# A nanobody against a DUF2087 protein, mutation by mutation

Our target was a DUF2087 domain-containing protein from Clostridia. The site was a mostly helical surface where exposed hydrophobic side chains sat among arginines and acidic residues.

Target sequence: MEIKIKQFLDNQGRLKQLPAKNRVRQEVFRYLSSKFEDDRIYNEKEVNQILTEWSTIGDYFILRRGLVDSQLLNRMADGSQYWKNIIQDKGGKNNGQLSE

Starting nanobody: DVQLVESGGGLVQPGGSLRLSCAYSGSISSSFFMDWYRQAPGKERELVAGIAGYGPDIADSTNYADSVKGRFTISRDSAKNTVYLQMNSLKPEDTAVYYCNAEVDRGYLTPRYWGQGTQVTVSS

This is the structural model for those sequences.
């Protein structure tokens, strides 16, 4: 079943509202994870910067936690390193064409 | 600062149940991320279960380590400022010190606060 997240994005594809329903919220997190590169290690500051770029809600803290809890990002326990989970999305509808 | 106090540990036989409590106090934001970790002797501390509050209009989200899914349940009572871990069908491999942890947003810092731990021993 296709889950649409367009209503939670602005005209530039940035998240403007976190969905209340978990299934929809998970698709939002999958969308945000697509903004991270495979095979790259990020520090926490770099993760926060990407989330700030792709959101207008101003709270990267909850977005970062959501990505980790959804197993879309892995991290060291001390938050020193982050990387995408090797279990990949099958390619959702969450690239730059979100204004459909 | 956030202060965390665990309770409810003890000695229990295999197949038994325990309920751990983590009472919290101090300055907590409207977003609420708390976890239970455990550490067996000679092993690394590992995540057991987490509960995330994303705001007043969003239901709490829970997650579990594979080794405890179906047996453990994390929950919270906001009126009592307490997070619970209900542990059912306990096994000897669940023996560990269990720690409550809170992850708090302080702007550019994300400090983590830990309780002192409560011992759970599962032994015949």
């Amino acid at each position: 079943m296709e889950i649409k997240i367009k209503q939670f994005l602005d005209n530039q594809g940035r998240l403007k509202q976190l969905p209340a329903k978990n299934r929809v919220r998970q698709e939002v997190f999958r969308y945000l994870s697509s903004k991270f590169e495979d095979d790259r290690i990020y520090n926490e500051k770099e993760v926060n910067q990407i989330l700030t770029e792709w959101s207008t809600i101003g709270d990267y803290f909850i977005l970062r936690r959501g990505l980790v809890d959804s197993q879309l990002l892995n991290r060291m326990a001390d938050g020193s390193q982050y990387w995408k989970n090797i279990i990949q999305d099958k390619g959702g509808k969450n690239n730059g064409q979100l204004s459909e | 600062d956030v202060q965390l106090v665990e309770s409810g540990g003890g000695l229990v036989q295999p197949g038994g149940s325990l309920r751990l409590s983590c009472a919290y106090s101090g300055s907590i934001s409207s977003s609420f991320f708390m976890d239970w970790y455990r550490q067996a002797p000679g092993k690394e501390r590992e995540l057991v279960a987490g509960i995330a509050g994303y705001g007043p209009d969003i239901a709490d989200s829970t997650n579990y380590a594979d080794s405890v899914k179906g047996r453990f349940t994390i929950s919270r009572d906001s009126a009592k400022n307490t997070v619970y871990l209900q542990m059912n069908s306990l096994k000897p491999e669940d023996t560990a010190v269990y720690y409550c942890n809170a992850e708090v947003d302080r702007g550019y810092l994300t400090p983590r606060y830990w309780g002192q731990g409560t011992q759970v021993t599962v032994s015949s």

Numbering runs sequentially along each chain, without an antibody scheme. On the target, picture Y60, F61, I62, R64 and R65 along a helix, with D59 just before it and R75 on a nearby strand.

Every structure and binding effect you will meet here was predicted by computation, and none was measured. Each variant was made from the best design so far, which I will call the template. Mutations always belong to the binder.

## The CDR1 and CDR2 side

We began with D35P+Y54P. Binder D35, in CDR1, formed a salt bridge with target R65, while Y54, in CDR2, lay against target I62 and G66. The pair was predicted to be deleterious. No reliable binding arrangement emerged, perhaps because a charge pair was lost or because proline strained the backbone.

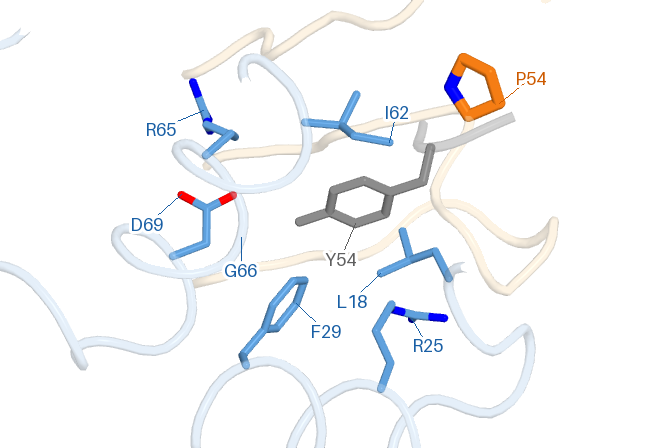
Y54P overlaid on the template's pose near target I62, R65 and G66, with the old side chain gray, the new one orange and target residues blue. Only one of the repeated predictions is pictured each time, with dashes for its possible hydrogen bonds; only those that persist from model to model count as bonds in the text.

## Around target D59 and F61

Next came I58D+D105N. In CDR2, I58 touched target L18; in CDR3, D105 rested on target F61, close to the target's acidic D59. This variant was predicted to be strongly beneficial and became the template. D58 made no lasting contact, while N105 kept its packing without the charge. Binder E103 gained a salt bridge to target R64, and binder T110 reached target Y60. Relief of repulsion seemed likely, although this variant could not separate the two mutations.

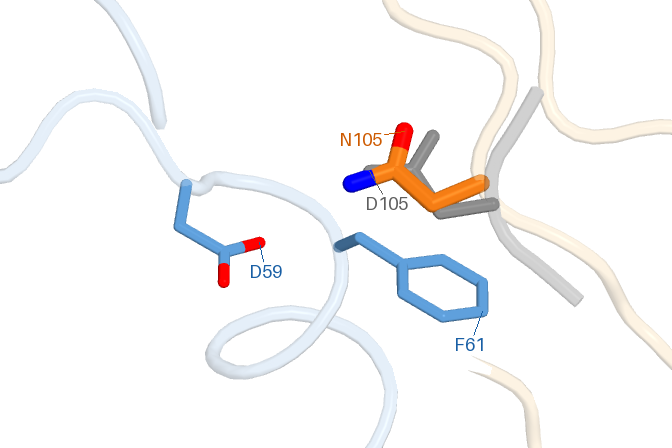
D105N beside target D59 and F61.

N105D+T110S+R112N changed three CDR3 residues. N105 touched target F61, and T110 met target Y60, F61 and R64. R112 formed a salt bridge with target E44, touched target D78 and hydrogen-bonded to target Y82, despite nearby target arginines. The predicted effect was strongly deleterious. The binder shifted, N112 lost steady contact, and D105 again faced target D59, though S110 kept a hydrogen bond to target R64. Renewed repulsion and lost anchoring may both have contributed.

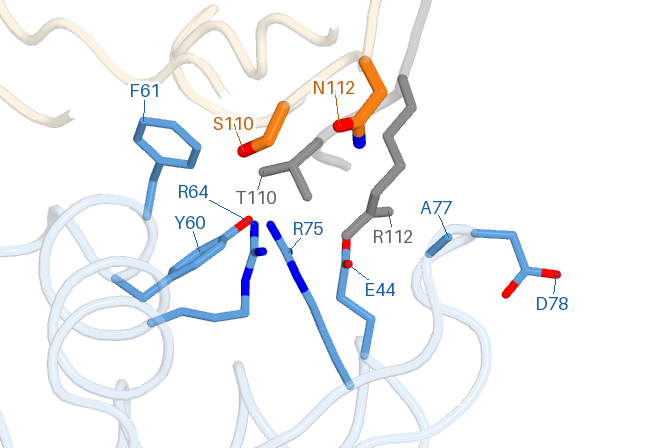
T110S+R112N among target E44, Y60, F61, R64 and D78.

Now consider F33L alone. This CDR1 ring lay across target F61, I62 and R65. Leucine was predicted to be strongly deleterious, and the binder could no longer be placed with confidence. Hydrophobicity alone was apparently insufficient; a broad, flat ring probably suited this surface better.

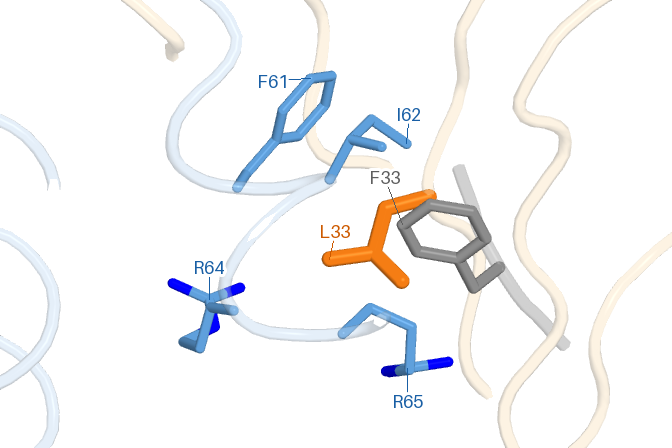
F33L facing target F61, I62, R64 and R65.

In F32Q+N105V+T110W, all three original residues met target F61, although F32 in CDR1 only grazed it. T110 also hydrogen-bonded to target R64. Together the mutations were predicted to be strongly deleterious. With no dependable structure to inspect, crowding by tryptophan remained only one possible explanation.

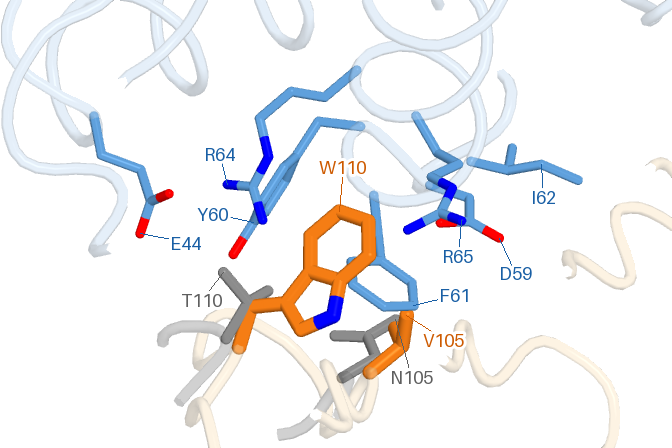
N105V+T110W overlaid on the template's pose near target D59, Y60, F61 and R64.

## The charged contacts and the CDR3 backbone

D35I+V104S+R112M replaced the binder's salt-bridge partners for target R65 and E44, along with a CDR3 valine that brushed target F61. The prediction was strongly deleterious, with no convincing bound arrangement. Putting hydrophobic groups opposite two charged residues was plausibly costly, but I cannot divide the blame.

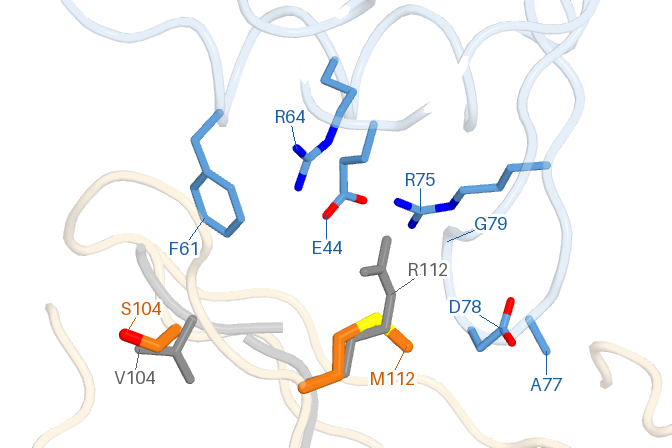
V104S+R112M overlaid on the template's pose near target E44, F61, R64 and R75.

What about Y108G? This CDR3 tyrosine hydrogen-bonded to target Y60 through its backbone. Removing the side chain was predicted to be deleterious. The backbone bond survived, but binder E103 lost its bridge to target R64, and binder T110 left target Y60. Glycine may have loosened the loop that positioned them.

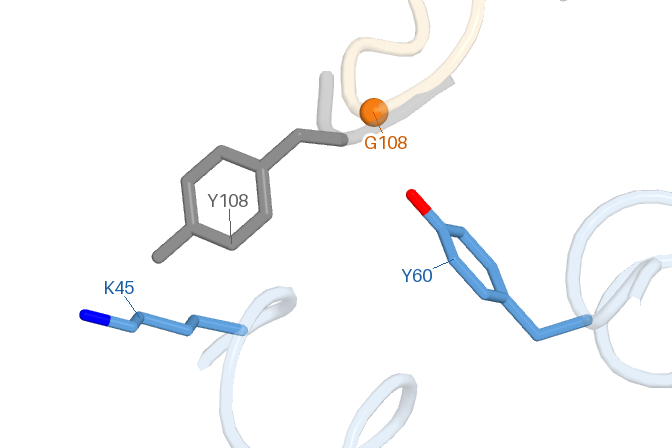
Y108G near target K45 and Y60.

## The CDR2 rim

P56Y changed a CDR2 proline that had no consistent contact with the target. It was predicted to be beneficial, and the mutation joined the template. The tyrosine had no consistent contact either. Elsewhere, binder framework residue N63 settled against target D69, while binder D35 came near that same acid. These contacts did not clearly explain the gain; a change in loop shape was one possibility.

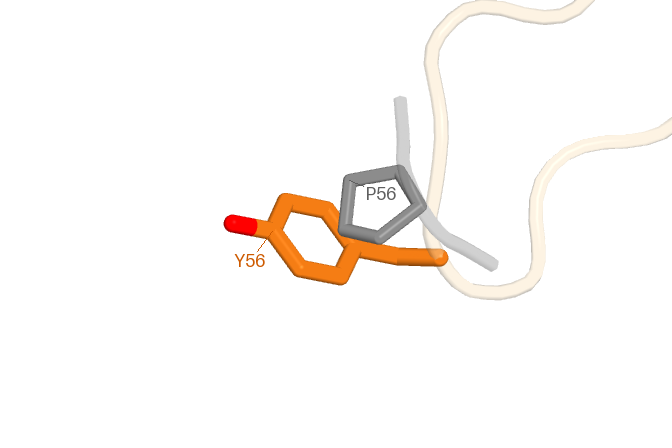
P56Y, with no target residue close enough to be drawn.

## The helix from target Y60 to R65

F33Y+T110N+R112Y involved the ring over target F61, I62 and R65, the threonine bonded to target R64, and the arginine paired with target E44. This combination was predicted to be strongly deleterious. Y33 still touched target F61 and R65, and Y112 hydrogen-bonded to target E44, R75 and Y82. However, N110 disengaged, and binder Y108 lost its backbone bond to target Y60. The new hydrogen bonds apparently could not replace what CDR3 gave up.

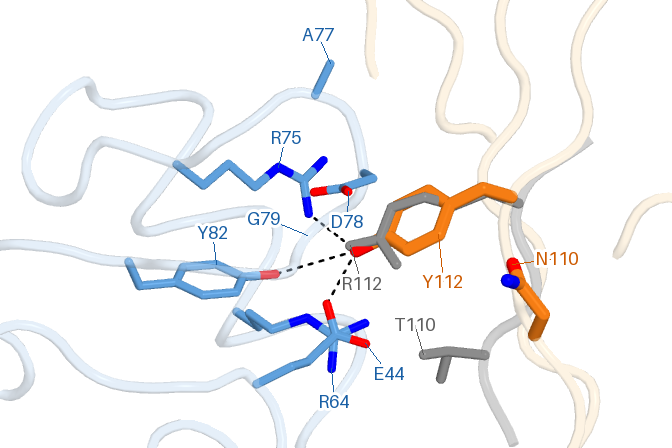
T110N+R112Y among target E44, R64, R75 and Y82.

Y108G then returned on the template carrying Y56, where the backbone of Y108 still bonded to target Y60. Again it was predicted to be deleterious. That bond persisted, and the same neighbouring contacts, from binder E103 to target R64 and binder T110 to target Y60, disappeared. The repetition supported a role for tyrosine in shaping CDR3.

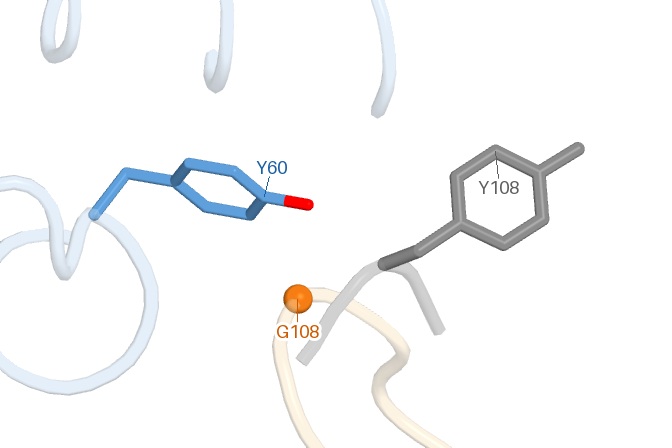
Y108G beside target Y60.

D35S changed only the CDR1 aspartate, which now sat between an attractive partner, target R65, and a like charge, target D69. Serine was predicted to be strongly deleterious, leaving no trustworthy model of the complex. I infer that the salt bridge was worth much more than any relief from repulsion.

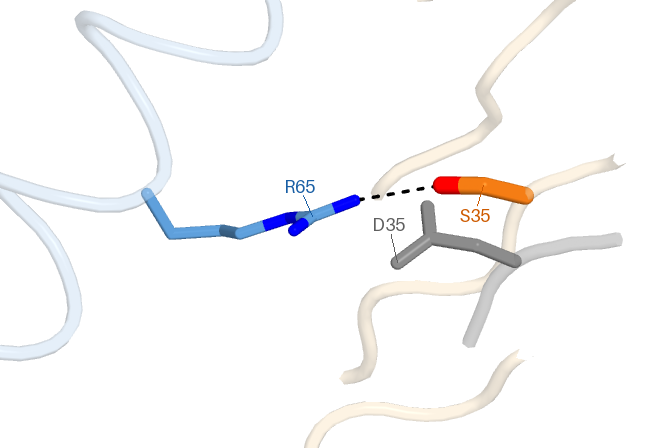
D35S beside target R65.

Then came S31T+F33Y+Y54G. In CDR1, S31 skimmed target F61 and F33 covered target F61, I62 and R65; in CDR2, Y54 leaned on target R25 and I62. The set was predicted to be beneficial, and all three mutations entered the template. T31 packed against target F61, Y33 retained target F61 and R65, and G54 had no stable contact. Binder D35 also no longer sat close to target D69. Fuller packing or a more adaptable CDR2 could have helped, but no mutation was isolated.

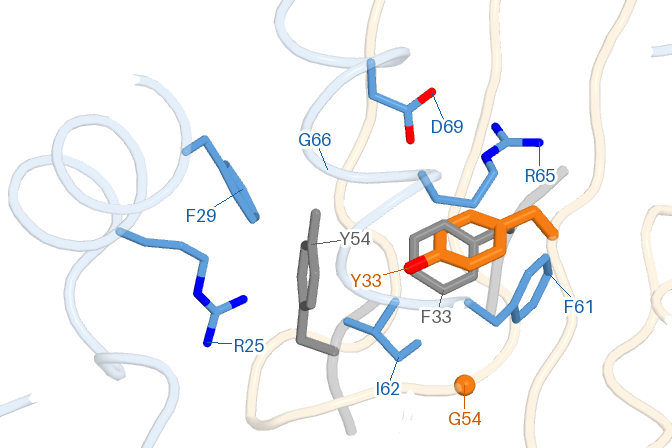
F33Y+Y54G near target R25, F61, I62, R65 and D69.

## The residues surrounding target F61

N105D now appeared alone, exchanging the amide resting on target F61 for an acid of almost the same shape. Its predicted effect was strongly deleterious. D105 kept the packing but sat near target D59, while binder E103 lost target R64 and binder T110 lost target Y60. This was our cleanest evidence that negative charge here unsettled CDR3, probably through repulsion.

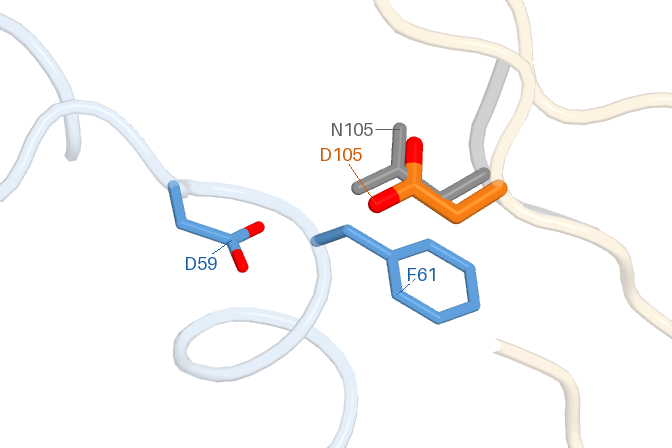
N105D beside target D59 and F61.

In E103D+N105Y, both original CDR3 residues touched target F61, and E103 also formed salt bridges with target R64, R65 and R75. The pair was predicted to be strongly deleterious. No clear binding mode remained. Aspartate may have been too short to reach the arginines, or tyrosine too large for its space.

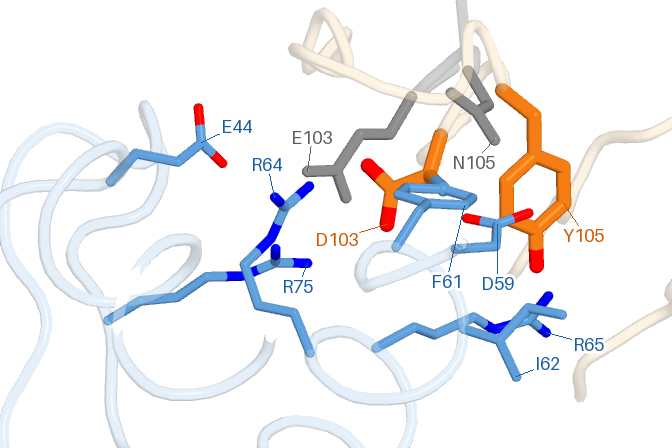
E103D+N105Y among target D59, F61, R64, R65 and R75.

Over in CDR1, T31L+F32L replaced a threonine packed against target F61 and a phenylalanine at its fringe. The two leucines were predicted to be strongly deleterious, and the binder's placement became uncertain. Position 31 may have lacked room, or F32 may have supported the loop from within.

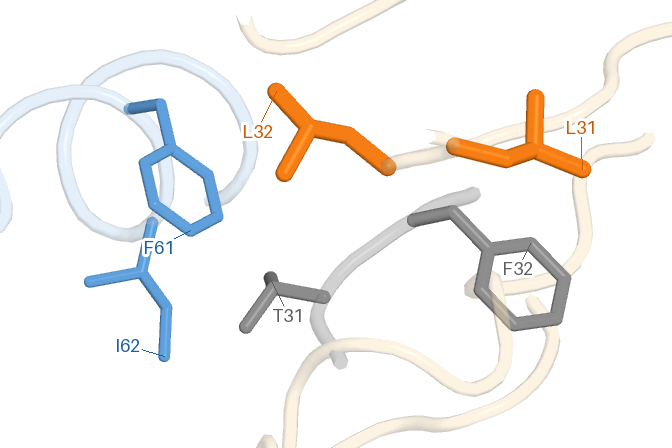
T31L+F32L near target F61 and I62.

## Across the three loops

Y33S+G55F+Y108L put one mutation in each CDR. Y33 lay on target F61 and R65, G55 had no regular partner, and Y108 made its backbone bond to target Y60. The outcome was predicted to be strongly deleterious. S33 added a hydrogen bond to target R65, F55 reached target F61 and I62, and L108 preserved the backbone bond. Yet the binder moved, and its E103 lost the bridge to target R65. The added contacts seemingly came at the expense of the overall fit.

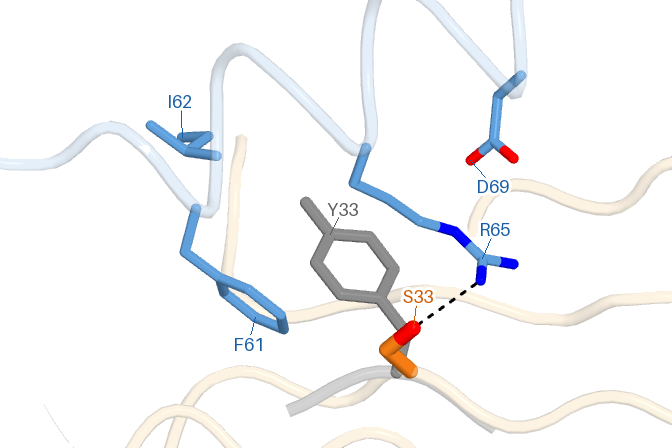
Y33S facing target F61, I62, R65 and D69.

D58K reversed the charge of a CDR2 residue that only lightly touched target R25. It was predicted to be roughly neutral, so the template kept D58. Lysine found no steady partner, suggesting that charge mattered little at this edge.

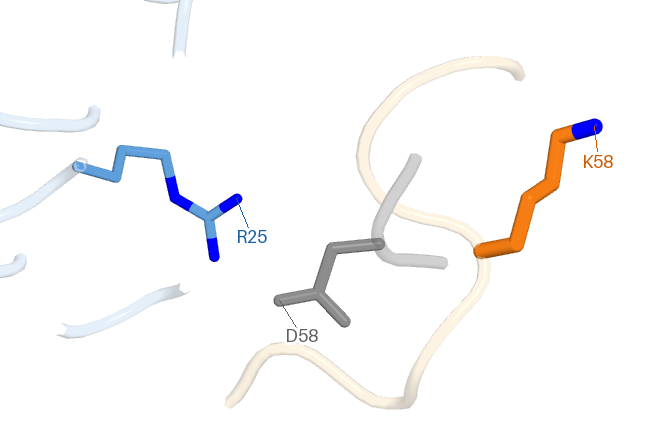
D58K near target R25.

Y33F+N105D restored two starting residues, replacing the tyrosine on target F61 and R65 and the asparagine on target F61. This was predicted to be strongly deleterious. F33 regained target I62, but D105 faced target D59, and the same CDR3 contacts vanished as with N105D alone. That resemblance pointed to the aspartate as the likely cause.

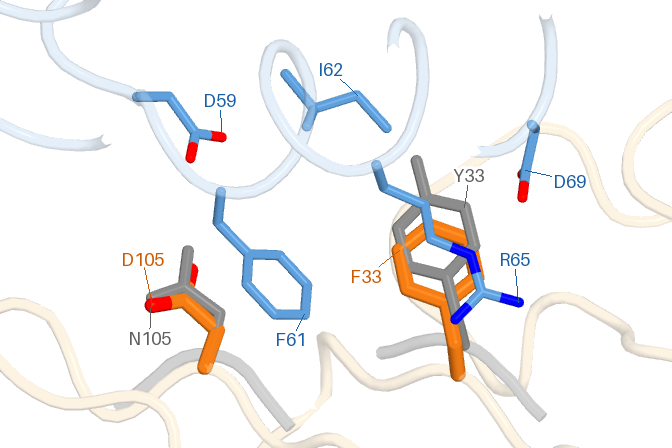
Y33F+N105D near target D59, F61, I62 and R65.

## The interface as a whole

The best design carried S31T+F33Y+Y54G+P56Y+I58D+D105N. Relative to the start, these mutations together were predicted to be strongly beneficial, and the interface was modelled with confidence.

Final nanobody: DVQLVESGGGLVQPGGSLRLSCAYSGSISSTFYMDWYRQAPGKERELVAGIAGGGYDDADSTNYADSVKGRFTISRDSAKNTVYLQMNSLKPEDTAVYYCNAEVNRGYLTPRYWGQGTQVTVSS

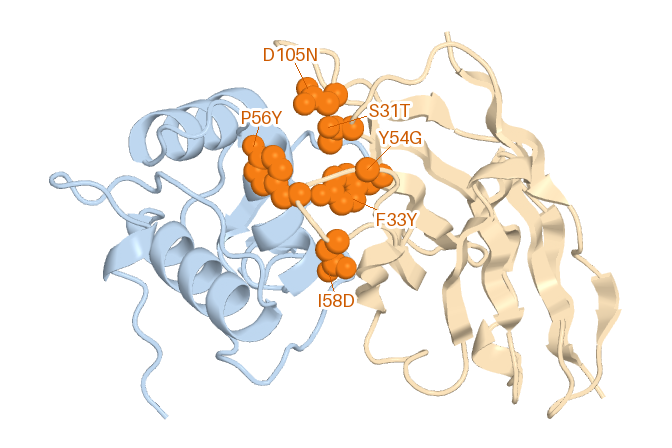
The whole final complex, with the target pale blue, the binder pale orange and side chains that differ from the start as orange spheres.

So what did this target want? The predictions favored surrounding target F61 with binder T31, Y33, E103, N105 and T110, with an aromatic ring at 33 and a compact, neutral amide at 105. They favored complementary charges too: binder D35 against target R65, binder E103 among target R64, R65 and R75, and binder R112 against target E44. Binder T110 supplied a hydrogen bond to target R64, while Y108 seemed to hold CDR3 in shape.

Around that centre, binder Y56 ended up on target I62, binder D57 paired with target R25, and framework residues Y37, R45 and W114 covered target A77. Binder position 58 accepted either charge.

The predictions argued most clearly against an acid at binder position 105, losing the acid at 35, leucine at 33 and glycine at 108. Changes at 103, 110 and 112 also fared poorly, though only ever in combination. Overall, they favored preserving the aromatic packing and salt bridges while keeping negative charge away from target D59.